Recognition of a TNT-related glycohydrolase toxin by a minibinder

The binder covers a surface made of strands, loops and a short helix, where hydrophobic side chains lie beside charged ones and an exposed strand edge. This surface belongs to a glycohydrolase toxin TNT-related protein from Actinomycetes, whose sequence here may represent a single domain.

Target sequence: DASAWLQKLGVPREYRKEALQSFQPGTVSLEVAGSAQYGLRFFGGGSEALGRYITPNLPATRSDLALPSVNTMERLAQFRITEGSEYISGRVGPNFGYPGGGIQYYVPDPNVLVRVE

Starting minibinder: MIKIEKLIFDSSKIPADDLEKDLPKGDGVVIPAKGVSEDDSEEEILKKAKENVEKYAEENPELFKNEVKKVFVQKNKDDDFPSPFSIIIFLN

Folding the sequences together gives this model.
């Protein structure tokens, strides 16, 4: 199911596996952004503001988001998903020694992310 | 004038419906909550977090114009963070 969604959304095969592995199995859904679909991205150090993964809620600790230590998480950017864009929502899977469990959105085309001022 | 909006705890203990969804717009910064212990009461944690933000604002005046900033405090779950709590400051 989720792999077929990513293929439909134009995600290359090599990245589909990576994207699916970033989620807890069975927790993903294909969503369509409404007019007010927002998410946050923690960044800093070895991580940049723009990326395909955003989180819609707090709390969102390093453990919740399973973020690597090269990301200092000292900065926070907010993005709006362009209305009508499709994205994947689900629980963060274990990674980098962290359990995950937070909510994340995977947005295959970062061009549909509009930075909120 | 800095107002602490909410102390937010461990996400693994909060049902998805209760997660904080109504977030301020725009960029933010995250700083460690210095001088705060897990043994402090919620009131003490928020008071100390406010003191941390006030000091940070004094050190970074360009980020803090004459606006009230929304601030959230969340409990960390990992050993790689310098404090049991992080202070999330929305700069709008």
């Amino acid at each position: 199911d989720a792999s077929a969604w990513l293929q439909k959304l134009g995600v290359p095969r090599e990245y589909r596996k990576e994207a699916l592995q970033s989620f807890q199995p069975g927790t993903v859904s294909l969503e369509v952004a409404g007019s007010a679909q927002y998410g946050l991205r923690f960044f800093g150090g070895g991580s940049e503001a723009l990326g395909r993964y955003i989180t819609p809620n707090l709390p969102a600790t390093r453990s919740d988001l399973a973020l690597p230590s090269v990301n200092t998480m000292e900065r926070l950017a907010q993005f709006r998903i362009t209305e009508g864009s499709e994205y994947i929502s689900g629980r963060v899977g274990p990674n980098f020694g962290y359990p995950g469990g937070g909510i994340q959105y995977y947005v295959p085309d970062p061009n549909v992310l509009v930075r909120v001022e | 004038m800095i107002k602490i909006e909410k102390l937010i705890f461990d996400s693994s203990k909060i049902p998805a419906d209760d997660l904080e969804k109504d977030l301020p717009k725009g960029d933010g910064v995250v700083i460690p909550a210095k001088g705060v212990s897990e043994d402090d009461s919620e009131e003490e944690i928020l008071k100390k977090a406010k003191e941390n933000v006030e000091k940070y604002a004094e050190e970074n005046p360009e980020l803090f114009k004459n606006e009230v900033k929304k601030v959230f405090v969340q409990k960390n779950k990992d050993d790689d963070f310098p404090s049991p709590f992080s202070i999330i400051i929305f700069l709008n």

Every structure and binding outcome here comes from computation, not measurement. Each mutant is made from, and compared with, the best design so far, called the parent. Residues belong to the binder unless marked as the target's.

1. I14→W + V29→H. Loop residue I14 rests on target P59, while strand residue V29 grazes target E74. The pair leaves an equally good predicted binder, and the parent stays. The pose shifts, with W14 meeting target L58 and H29 meeting target R75. These gains may be offset by the loss of several contacts with target P59 and of E20's backbone hydrogen bond to target L58.

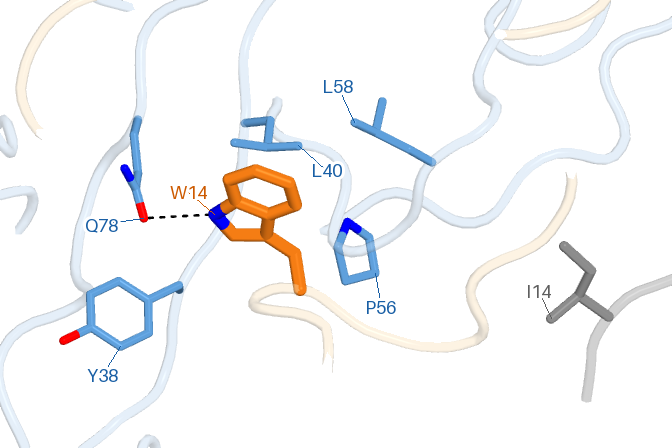
I14→W near target L58, with the parent overlaid on the new pose, the old side chain gray, the new one orange and target residues blue. Throughout, dashed lines are the polar contacts of just the one model drawn; the text goes by what most predictions agree on, which may be fewer bonds.

2. G28→W + K77→Y. G28, in the second strand, makes a backbone hydrogen bond to target L76. Loop residue K77 touches target S63 and forms a salt bridge with target D64. With both substitutions introduced, predicted affinity falls sharply, and the mutant is dropped. No reliable pose emerges. Tryptophan may crowd the paired strands, and tyrosine cannot supply the charge, but their effects are not separable.

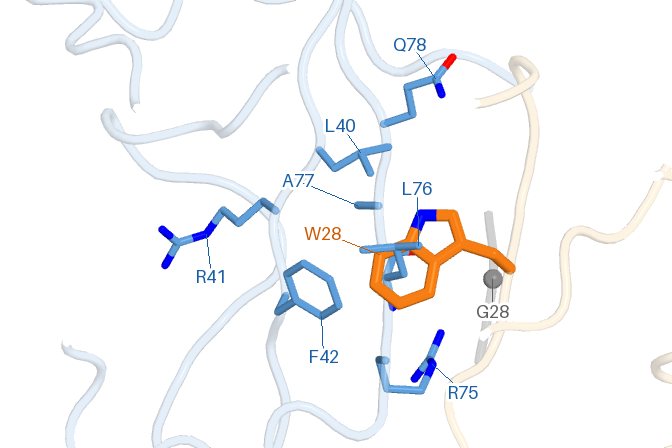
G28→W overlaid on the parent's pose, near target R75, L76 and A77.

3. E20→N + F90→N. E20, in the first helix, contacts target L58 and hydrogen-bonds to its backbone. Strand residue F90 lies against target L40, L58 and L76. Modelled binding stays about where it was, as does the parent. N20 meets target Y38, and N90 has no lasting contact. P24 now reaches the same three leucines, which may compensate for the missing ring.

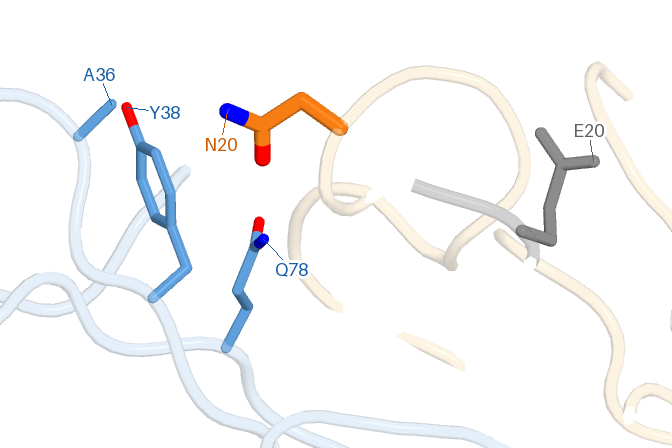
E20→N near target Y38, with the parent overlaid on the new pose.

4. E20→K + K75→H. E20 contacts target L58, and K75, in the third strand, only brushes target T61. The computed binding call is essentially unchanged, so the parent is retained. K20 loses steady contact and H75 remains marginal, while D78 gains hydrogen bonds to the backbone of target R62 and S63. Tolerance of the charge reversal suggests that the acid at position 20 matters little.

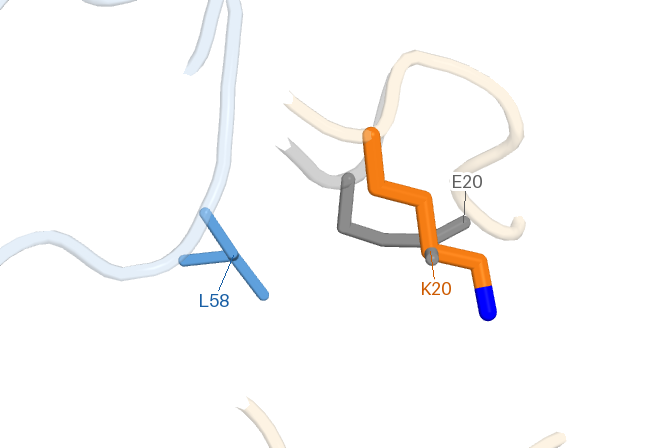
E20→K beside target L58.

5. I8→L + I14→M. I8, in the first strand, touches target L58 and P59, and I14 shares that proline. Predicted binding moves in neither direction, and neither substitution is kept. M14 preserves the proline contact, but L8 disengages, and L19 and E20 lose contacts too. This rim of the interface seems forgiving.

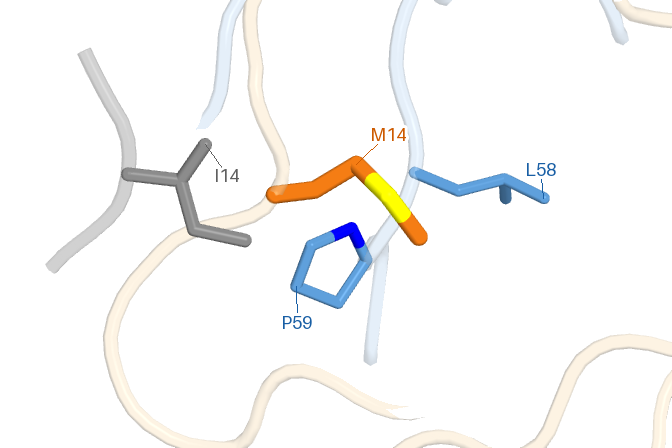
I14→M near target L58 and P59, with the parent overlaid on the new pose.

6. D78→Y + D80→S. Within one loop, D78 touches target R62 and Y98, and D80 hydrogen-bonds to the same tyrosine. The mutant is expected to bind about as tightly as the parent, which it does not replace. Y78 spreads over target S63, Y98 and P99. S80 lets go, but D79 takes up a hydrogen bond to target Y98, plausibly making good the loss.

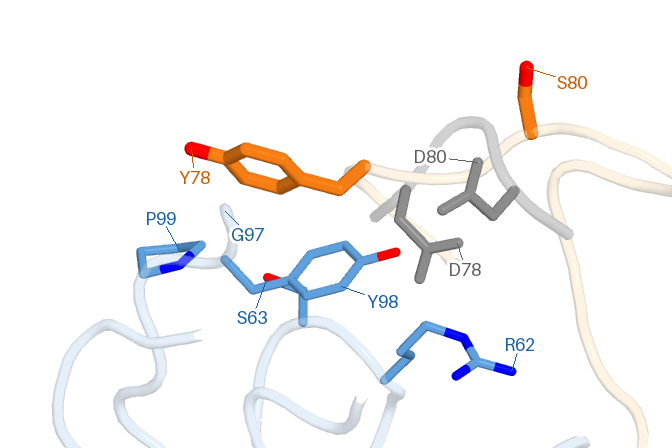
D78→Y + D80→S near target S63, Y98 and P99.

7. Q74→G + D78→Y. Q74, in the third strand, lies on target P59 and hydrogen-bonds to the backbone of target A60, while D78 touches target R62 and Y98. The pair leaves a weaker predicted binder and is discarded. G74 and Y78 make only glancing contacts, and the salt bridge from K77 to target D64 disappears. Since Y78 is tolerated in mutant 6, suspicion falls on glycine, which removes the amide and may loosen the strand.

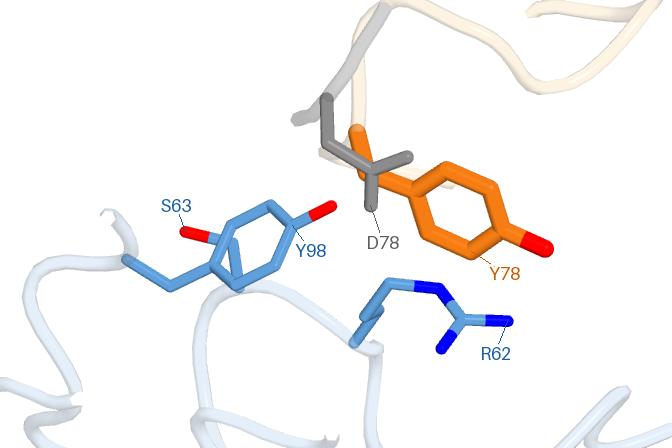
D78→Y near target R62, S63 and Y98.

8. P15→L + F81→E. Both lie in loops, where P15 has no steady target contact and F81 skims target R62 and T72. With the pair introduced, computed affinity rises, and this mutant becomes the parent. E81 forms a salt bridge with target R62, while L15 gains no firm contact. Giving the arginine a complementary charge is the likelier explanation, although neither substitution is tested alone.

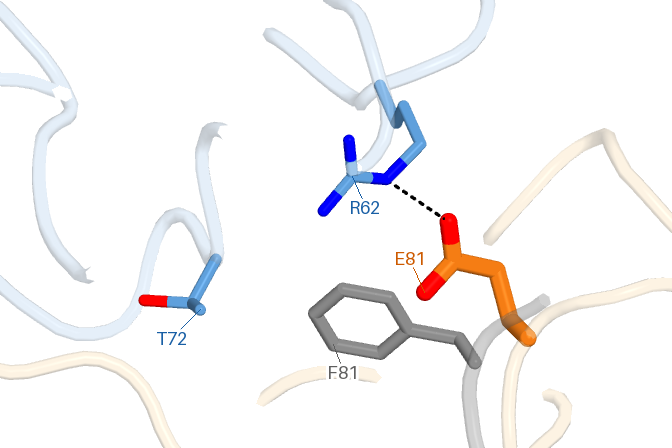
F81→E near target R62 and T72.

9. I8→F + G28→A. In the new parent, I8 has no regular target contact, and G28 offers its backbone hydrogen bond to target L76. Modelled binding gets better, and both substitutions are carried forward. A28 keeps the bond and adds contact with that leucine, while neighboring D27 gains a salt bridge to target R75. The methyl group probably fills a small space beside the paired strands, though F8, still off the interface, could act through the fold.

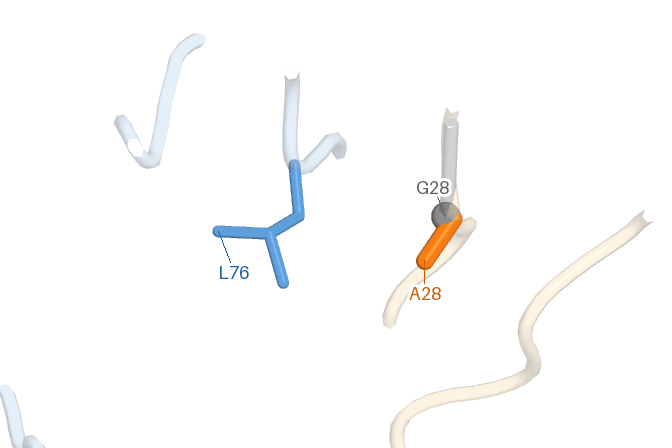
G28→A beside target L76.

10. S12→I + E54→I. Neither S12, in a loop, nor E54, in the second helix, engages the target. The predicted binding call is about level, and the parent stands. Both isoleucines also stay clear of the interface, which probably explains their small effect. Elsewhere, L15 gains contact with target L58 and P59 as F72 loses it.

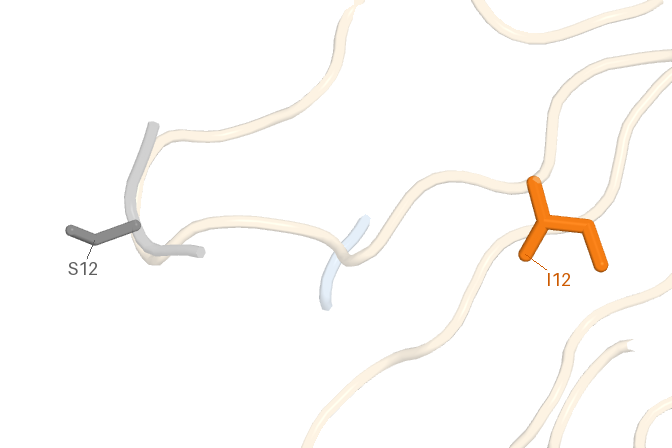
S12→I with the parent overlaid on the new pose and no target residue close enough to draw.

11. F72→V + K75→L. In the third strand, F72 covers target L58 and P59, while K75 brushes target T61. The direction of predicted binding is downward, so the pair is set aside. L75 is as marginal as the lysine, but V72 loses both contacts. Valine is probably too short to stand in for the ring.

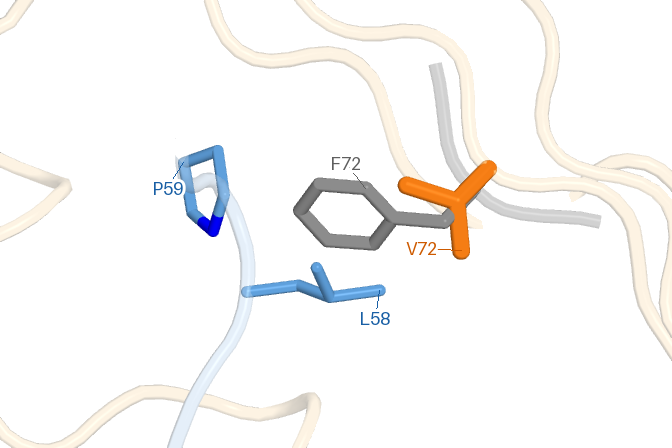
F72→V near target L58 and P59.

12. D10→I + D78→W. These loop aspartates touch target P59 and Y98, respectively. The mutant is computed to bind roughly as tightly as the parent and is not adopted. W78 contacts target S63, Y98 and P99, yet extra bulk here again brings no net gain. I10 covers target L58 and P59, perhaps compensating for F72, which loses both.

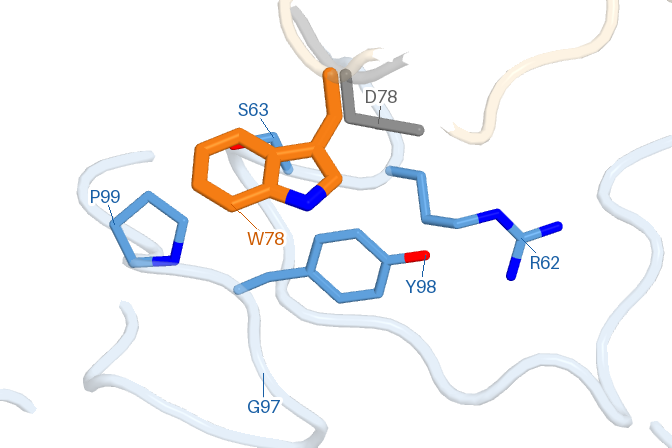
D78→W near target S63, Y98 and P99.

13. D10→M + F72→R. D10 touches target P59, and F72 touches both that proline and target L58. The pair leaves a weaker predicted binder, and the parent remains. Neither new side chain holds a contact. Arginine suits this hydrophobic patch poorly and, unlike in mutants 10 and 12, no other residue steps in.

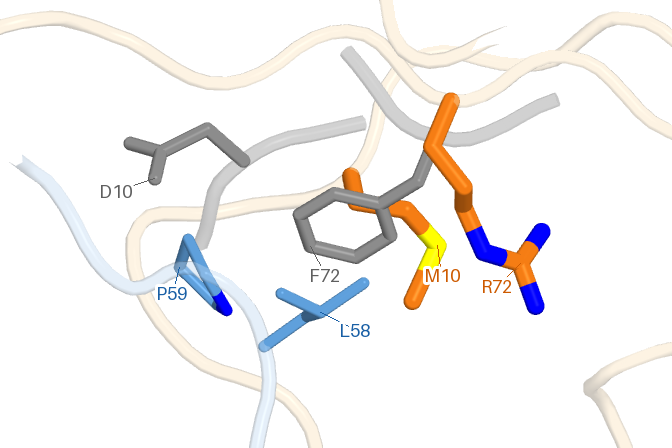
D10→M + F72→R near target L58 and P59.

14. L15→V + E20→T. L15 grazes target N57, and E20 has no persistent contact in this parent. With these substitutions introduced, expected affinity holds about steady, and neither is kept. V15 remains peripheral, while T20 meets target P56 and N57. Contacts at this rim again appear to count for little.

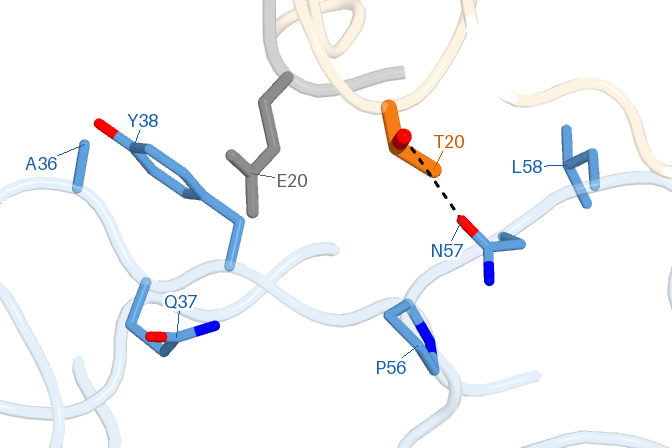
E20→T near target P56 and N57.

15. S11→M + Q74→F. Loop residue S11 is now off the interface, while Q74 lies on target P59 and hydrogen-bonds to target A60. Modelled binding gets much worse, and the mutant is abandoned. Both new side chains touch the proline, but D10 and F72 lose their contacts and the hydrogen bond is gone. Together with mutant 7, this suggests that hydrophobic contact cannot replace the glutamine's amide, although M11 may add crowding.

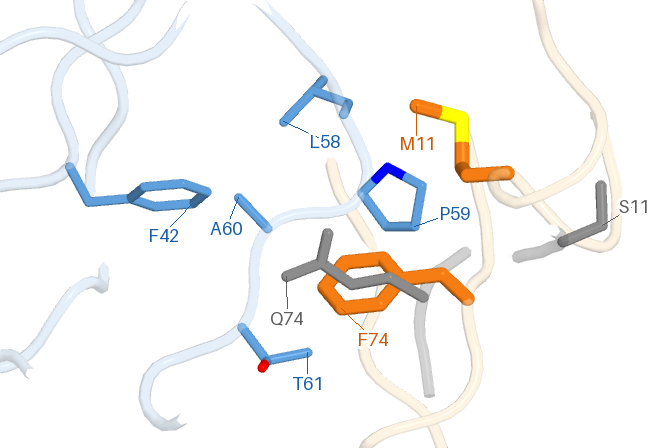
S11→M + Q74→F near target L58, P59 and A60.

16. A28→K + E81→V. A28 touches and hydrogen-bonds to target L76, and E81 pairs with target R62. The predicted binding call is greatly weakened, so the parent is kept. K28 retains both interactions, but V81 loses the salt bridge, and L23, D78 and F90 each lose a contact. The missing acid may be responsible, as may a long cation near target R75 and R115.

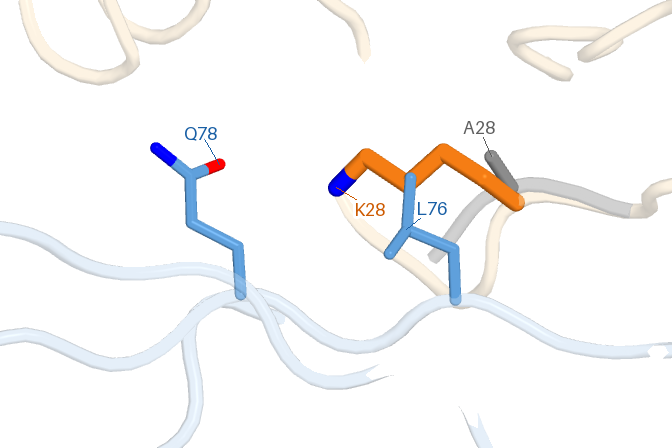
A28→K near target L76 and Q78.

The best design overall is mutant 9, which carries I8→F + P15→L + G28→A + F81→E and is predicted to bind better than the starting design.

Final sequence: MIKIEKLFFDSSKILADDLEKDLPKGDAVVIPAKGVSEDDSEEEILKKAKENVEKYAEENPELFKNEVKKVFVQKNKDDDEPSPFSIIIFLN

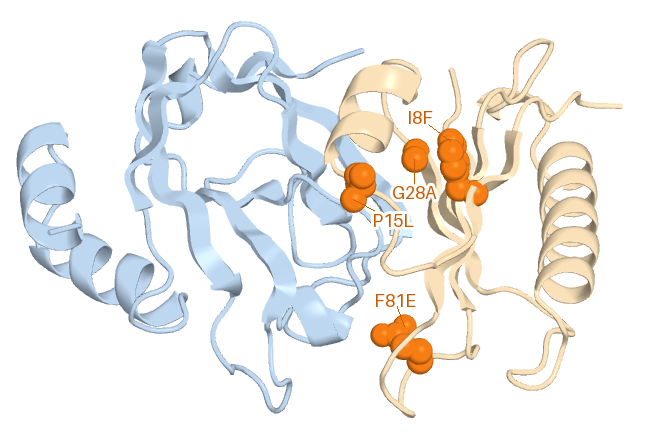
The final complex, with the target pale blue, the binder pale orange and side chains that differ from the start as orange spheres.

The predictions favor a binder that pairs with the target's strand edge, through backbone hydrogen bonds from A28 to target L76 and from V30 to target E74. Position 28 appears to suit a small side chain, preferably alanine. They also favor hydrophobic cover for target L58 and P59, here supplied by F72 with I88 on the leucine, and a glutamine at 74 to hydrogen-bond with target A60. Complementary charges surround these contacts: E81 for target R62, D27 for target R75 and R115, and K77 for target D64.

Positions 14, 20 and 78 appear permissive, and added bulk at 14 or 78 earns no predicted gain. Because substitutions come in pairs, the cautions are inferences: avoid large residues at 28, short or charged ones at 72, loss of the amide at 74, and loss of the acid at 81.